# Editing a helical minibinder against a Micromonospora DUF4871 protein

A leucine on one of the target's loops stands out at this site: a leucine and two phenylalanines of the starting binder gather around it. The target is a DUF4871 domain-containing protein from Micromonospora, and the binder has 71 residues forming two helices. All structures and binding effects here are computed, and none has been checked by experiment.

Target sequence: MPSSPAASPPVPAFQQSLPGSARRECVAVPGDATLVRSGDFIAGDFVEYRRQWHPDLGPDLGKLFWLPARPQLNAALTVTATSGGRTETYSAGSLATNDAGQAMYPSGIPLPAAGTWKLVAQAGDGWGCFELTLL

Starting binder: SILKILLGIMKEMLLDIAFVVDDLKAQLAEAGPGDTEERARLEREIAKYKKEFDKLFKEYKRVEREYEAQQ

Predicted complex (target, then binder):
Amino acid sequence: MPSSPAASPPVPAFQQSLPGSARRECVAVPGDATLVRSGDFIAGDFVEYRRQWHPDLGPDLGKLFWLPARPQLNAALTVTATSGGRTETYSAGSLATNDAGQAMYPSGIPLPAAGTWKLVAQAGDGWGCFELTLL
Amino acid sequence: SILKILLGIMKEMLLDIAFVVDDLKAQLAEAGPGDTEERARLEREIAKYKKEFDKLFKEYKRVEREYEAQQ
């Protein structure tokens, strides 16, 4: 069965054949980056997220936003986070509008522990992958 | 708005408390297992600041809900 040609389908299983069997590359988030683009999303603010992230005290202080990098994204966002075999799934809900009039997904991403986390953002056929290291 | 400014101030206060708790936990991790008095002191300080955090966090969430209701 051939993979989907170009879209990032809403796929529950990550490991099956992607179009052309190529895997999309996750983008590493540099320690000083505010915004990072991967695929169909621009995510941030990673500097502020690291400052807010305190999993023992108040994990919902650690928030990320996700900007669609193409104009037709208008589906609910799910973020799947994995680290060392651990998987967390976060629903960010529907696309909203920020104070500047930009479409964006606000999200609480209460990662439970330090480590290198692969964050996969999916909304409809939109897809992005980010590697975030928390110390 | 006044509520938005207040939320910003409260969030900074919460983060200040969180950083104090992080520092105390680092000190606790460095204390030897036989340093029972020092470990007990640090545990009491951590518990104190966690309680302060929880109280302010509840107030923060109450103010946040009020702000969102005005939008």

That leucine is target Leu61. Binder helix 1 runs past target Arg51, Gln52 and His54, while helix 2 covers the target loop from Leu57 to Leu61. Every edit is made in the binder, on the best design so far, called the parent sequence.

## Round 1

If aspartate in place of Phe19, isoleucine in place of both Val20 and Val21, and glutamate in place of Asp23 are tested, they should come out about level with the parent sequence. Ile21 rests on target Leu57 as valine does, and the other three positions make no lasting contact. Binder Phe57 loses target Leu61, and binder Glu64 loses its salt bridge to target Lys63. The edits are not kept.

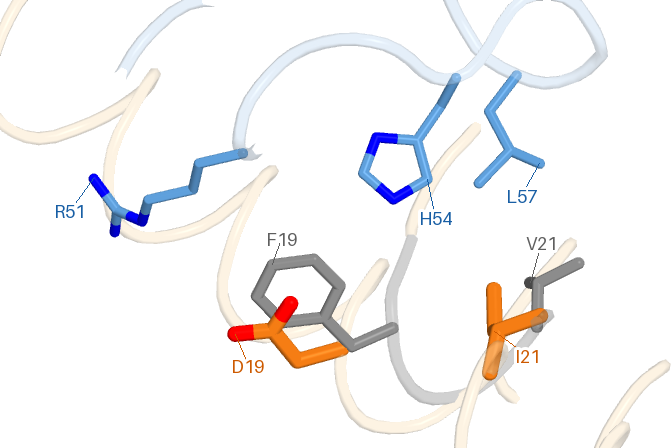
Isoleucine in place of Val21 and aspartate in place of Phe19, with old side chains gray, new ones orange, and target Arg51, His54 and Leu57 blue. Dashes in these pictures mark polar contacts in a single prediction; some don't hold up in repeat predictions, and the text doesn't count them.

## Round 2

Provided tyrosine is present in place of Phe57, the binder's hold is predicted to tighten greatly. This helix 2 ring shifts from target Asp60 and Leu61 to Gly58, and binder Phe19 gains contact with target Arg51. A hydroxyl may suit the loop's exposed polar groups better than a bare ring edge. This variant becomes the parent sequence.

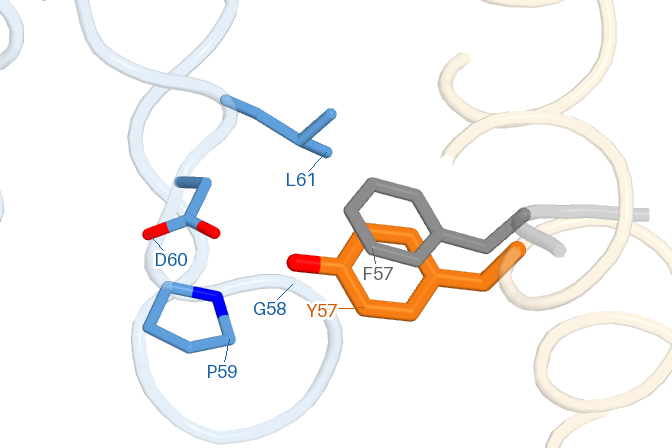
Tyrosine in place of Phe57, with target Gly58, Pro59, Asp60 and Leu61.

## Round 3

The variant with tyrosine in place of Ala18 is expected to bind far less tightly than the parent sequence. Alanine's methyl group sits against target His54, so a large ring probably has no room. No reliable complex emerges, and alanine stays.

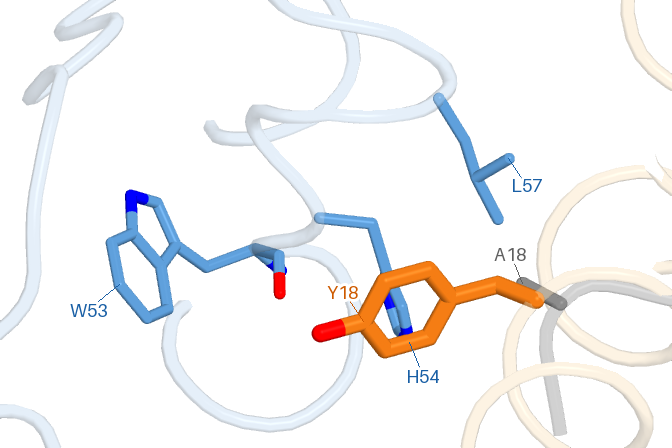
Tyrosine in place of Ala18, overlaid on the earlier pose, with target Trp53, His54 and Leu57.

## Round 4

A larger aromatic, tryptophan in place of Phe53, weakens predicted binding. Phenylalanine spans target Leu57, Gly58 and Leu61, whereas tryptophan keeps only the first two. Binder Phe19 and Tyr57 also lose their packing, suggesting that the bulkier ring disturbs the wider fit. Phenylalanine stays.

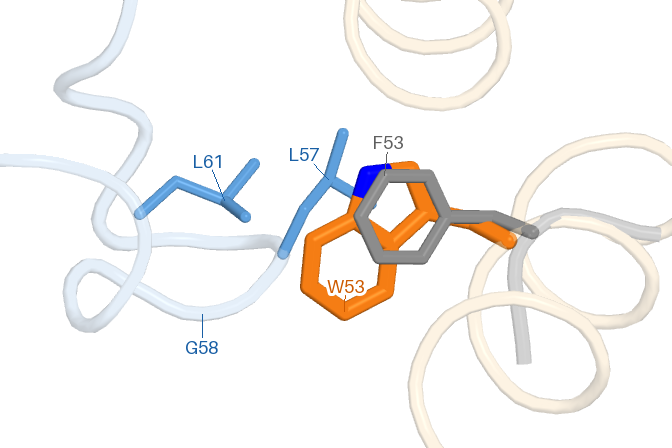
Tryptophan in place of Phe53, with target Leu57, Gly58 and Leu61.

## Round 5

The computed effect of tyrosine in place of Glu12 is strongly detrimental. Glutamate forms a salt bridge from helix 1 to target Arg51, despite the like charge of target Glu48 nearby. Tyrosine cannot supply that charge, which may be why the variant finds no dependable placement. It is dropped.

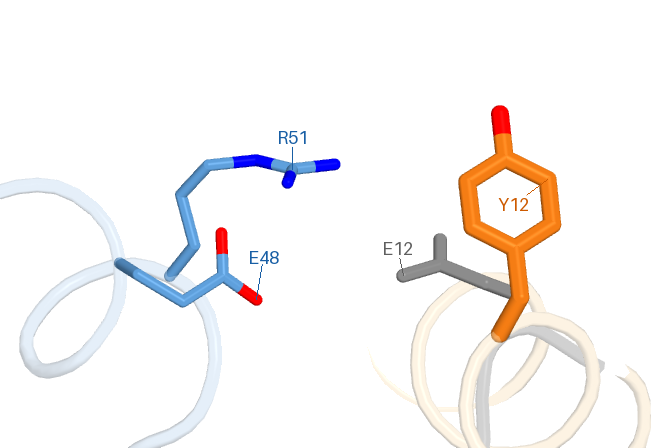
Tyrosine in place of Glu12, with target Glu48 and Arg51.

## Round 6

If leucine in place of Lys11, arginine in place of both Asp22 and Glu43, and aspartate in place of Gly34 are tested, they should fall far behind the parent sequence, which stands. Lys11 hydrogen-bonds to target Gln52 and the Leu61 backbone, and binder Asp22 to target His54. The other two positions lie off the interface. The variant's docking is uncertain, and no single edit can be blamed.

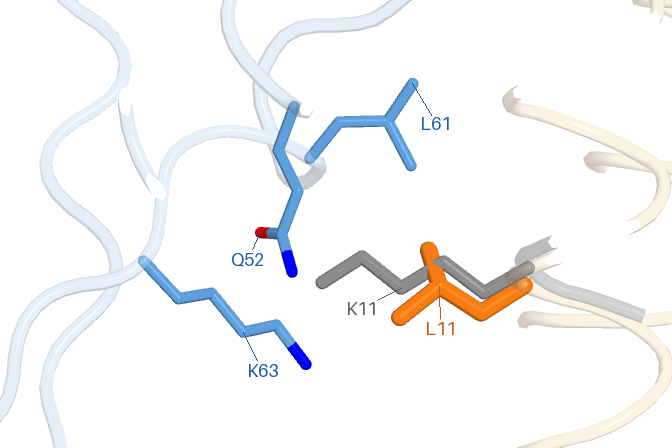
Leucine in place of Lys11, with target Gln52, Leu61 and Lys63.

## Round 7

Provided aspartate stands in place of Glu12, the binder's hold is expected to loosen. The charge is unchanged, but the salt bridge to target Arg51 dwindles to a glancing contact. Aspartate is one methylene shorter, so reach appears to matter too. Glutamate stays.

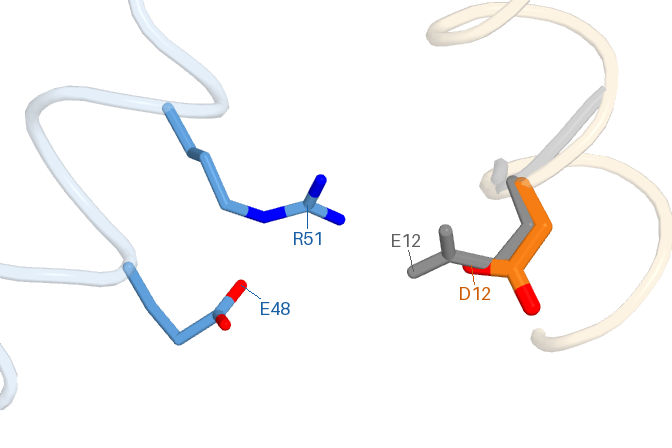
Aspartate in place of Glu12, with target Glu48 and Arg51.

## Round 8

With arginine in place of Lys4, methionine in place of Leu15, leucine in place of Ala18 and tyrosine in place of Phe53, the complex is predicted to be far weaker. The last three positions normally meet target Gln52, His54 and the leucine-bearing loop, respectively. Crowding at binder position 18 is plausible, but there is no trustworthy model to show it. None is kept.

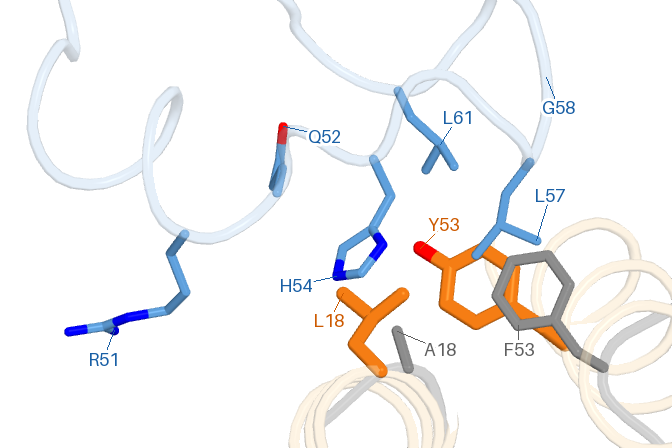
Tyrosine in place of Phe53 and leucine in place of Ala18, with target His54, Leu57 and Leu61.

## Round 9

A set of helix 1 edits, histidine in place of Lys4, threonine in place of Lys11, isoleucine in place of Leu14 and glycine in place of Leu15, sharply weakens predicted binding. Glycine removes the side chain lying on target Gln52 and tends to destabilize helices, while threonine lacks lysine's reach. Either could contribute to the unresolved docking, and the set is discarded.

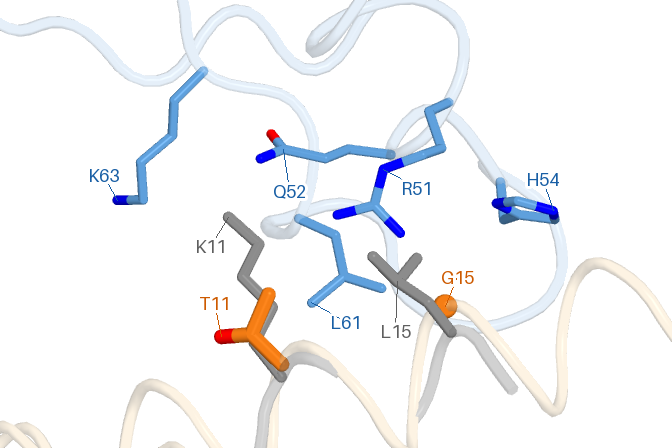
Threonine in place of Lys11 and glycine in place of Leu15, overlaid on the earlier pose, with target Gln52 and Leu61.

## Round 10

The modelled effect of arginine in place of Lys4, tyrosine in place of both Lys11 and Leu15, and leucine in place of Ala18 is severely detrimental. Three bulkier side chains would face target Gln52, His54 and Leu61, possibly holding helix 1 away. No convincing complex forms, and the parent sequence stands.

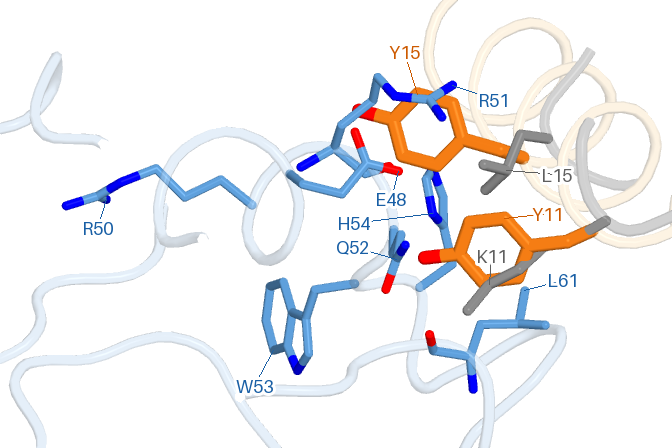
Tyrosine in place of Lys11 and Leu15, overlaid on the earlier pose, with target Arg51, Gln52 and Leu61.

## Round 11

If alanine in place of Glu59 is tested, it should come out ahead of the parent sequence. Neither residue at this helix 2 position engages the target, and the only new pairing brings binder Glu64 near the like-charged target Asp60. The contacts do not explain the gain, but the edit carries forward.

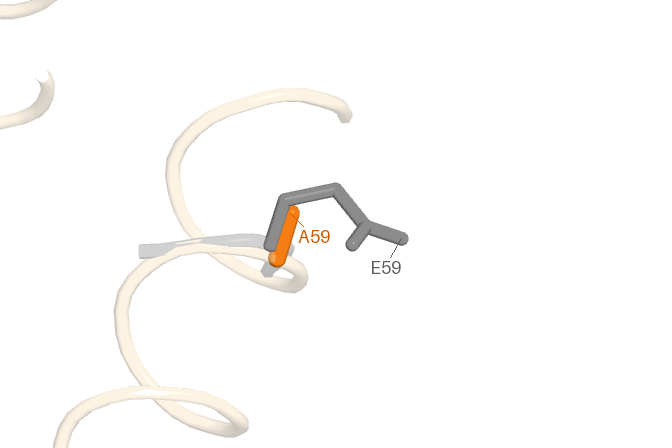
Alanine in place of Glu59, with no target residue close enough to draw.

## Round 12

With isoleucine in place of Lys11, glutamate in place of Leu15, and histidine in place of both Phe19 and Phe53, the binder's hold is predicted to loosen drastically. Three hydrophobic side chains covering the target from Arg51 to Leu61 turn polar, and isoleucine cannot make lysine's hydrogen bonds. Together these may explain the lack of a settled binding mode. All are dropped.

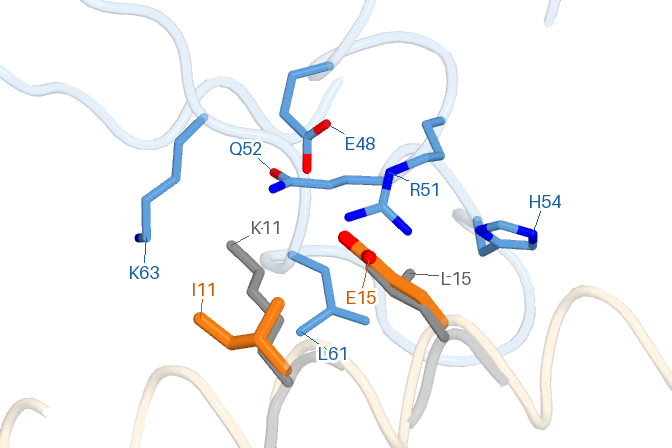
Isoleucine in place of Lys11 and glutamate in place of Leu15, overlaid on the earlier pose, with target Arg51, Gln52 and Leu61.

## Round 13

The variant with threonine in place of both Lys11 and Lys50, proline in place of Glu12 and phenylalanine in place of Leu14 is expected to bind far less tightly. Proline forfeits the salt bridge to target Arg51 and may kink helix 1, while the replaced lysines normally lean on target Gln52, Leu57 and Leu61. Without a reliable model the cause stays open, and nothing is kept.

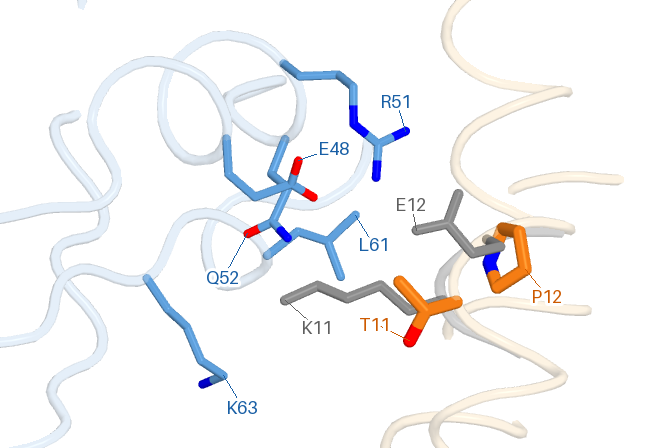
Threonine in place of Lys11 and proline in place of Glu12, overlaid on the earlier pose, with target Arg51, Gln52 and Leu61.

## Round 14

A polar set, lysine in place of Gly8, glutamine in place of both Phe19 and Glu64, and glutamate in place of Gln27, strengthens predicted binding. Gln64 removes a negative charge beside target Asp60, while binder positions 8 and 27 remain out of contact. Gln19 gives up packing on target Arg51 and His54, and binder Lys11 loses its hydrogen bond to target Gln52.

In exchange, binder Leu15 reaches target Arg51 and binder Tyr57 reaches target Pro59. Reduced repulsion and a steadier helix without glycine are both plausible, though neither is isolated. All four edits join the parent sequence.

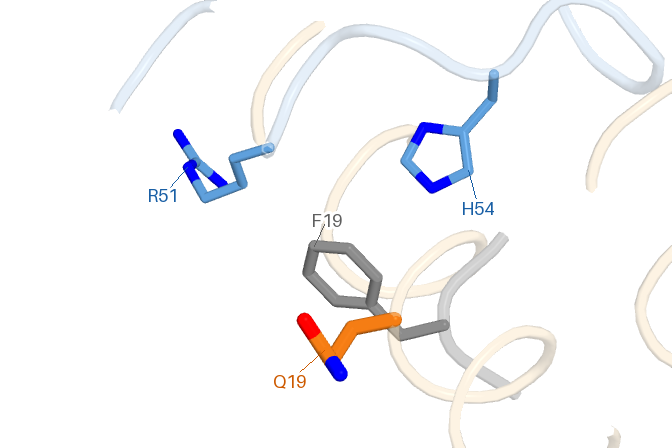
Glutamine in place of Phe19, with target Arg51 and His54.

## Round 15

The predicted effect of asparagine in place of Lys4, tyrosine in place of Asp22, and valine in place of both Phe53 and Tyr60 is heavily detrimental. Two rings covering target Leu61 disappear, along with the carboxylate bonded to target His54. Valine is probably too short to compensate, though the variant cannot be placed with confidence. It is set aside.

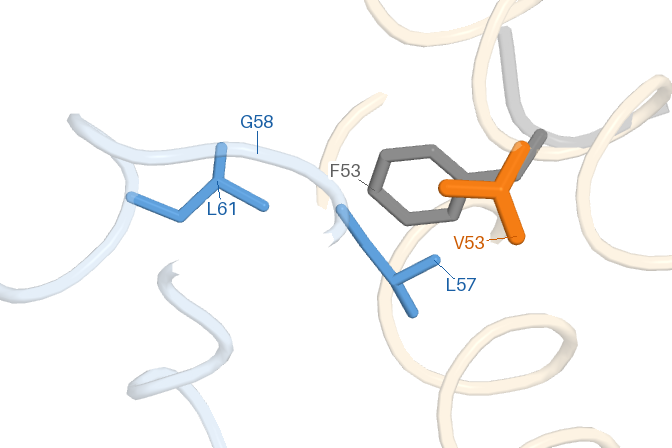
Valine in place of Phe53, overlaid on the earlier pose, with target Leu57, Gly58 and Leu61.

## Round 16

If tyrosine in place of Lys4, methionine in place of Leu15, glutamate in place of Ala18 and arginine in place of Phe53 are tested, they should finish far behind the parent sequence. Charges replace nonpolar groups lying against target His54, Leu57 and Leu61, where burying them is probably costly. No credible complex results, and the edits are dropped.

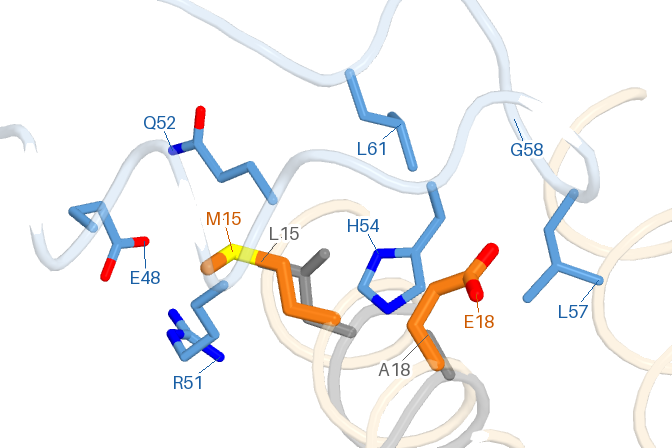
Methionine in place of Leu15 and glutamate in place of Ala18, overlaid on the earlier pose, with target Arg51, Gln52 and His54.

## Round 17

Provided glutamate is present in place of Lys8, Pro33 and Ala59, with leucine in place of Lys11, the binder's hold is expected to stay about the same. The glutamates make no lasting contact, and Leu11 only grazes target Gln52 and Leu61. Binder Tyr57 gains a hydrogen bond to the target Asp60 backbone, while binder Phe53 and Tyr60 lose target Leu61 and binder Lys61 loses its salt bridge. Lys11 thus appears replaceable in this combination, but the parent sequence stands.

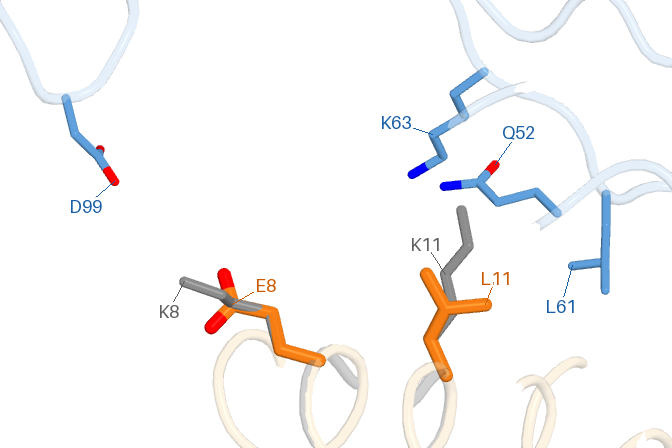
Leucine in place of Lys11 and glutamate in place of Lys8, with target Gln52, Leu61, Lys63 and Asp99.

## What this target wants

The best design comes from round 14 and is predicted to bind far better than the start. It carries Lys8, Gln19, Glu27, Tyr57, Ala59 and Gln64.

Final binder: SILKILLKIMKEMLLDIAQVVDDLKAELAEAGPGDTEERARLEREIAKYKKEFDKLYKAYKRVQREYEAQQ

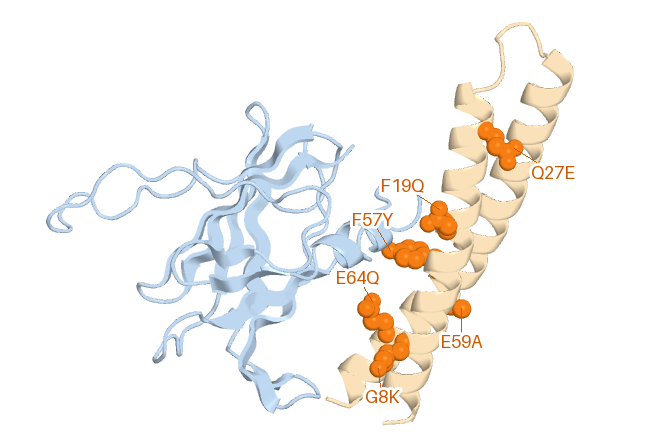
The final complex, with the target pale blue, the binder pale orange, and side chains that differ from the start as orange spheres.

On helix 2, the predictions favor aromatic cover for the target's Leu57 to Leu61 loop: phenylalanine over tryptophan at binder position 53, and tyrosine over phenylalanine at 57. In the final model, binder Tyr57 lies across target Gly58, Pro59 and Leu61 and hydrogen-bonds to target Asp60. Binder Lys50 and Tyr60 add packing on the two leucines, and binder Lys61 pairs with target Asp60. A neutral residue at binder position 64 may also help.

On helix 1, they favor a small Ala18 against target His54 and a Glu12 long enough to reach target Arg51. Binder Leu15 and Val21 supply hydrophobic packing, and Lys11 and Asp22 supply hydrogen bonds, though none of these four is tested alone. The changes to avoid are bulk at binder position 18, a shorter or uncharged side chain at 12, and replacing several of the interface's packing residues at once.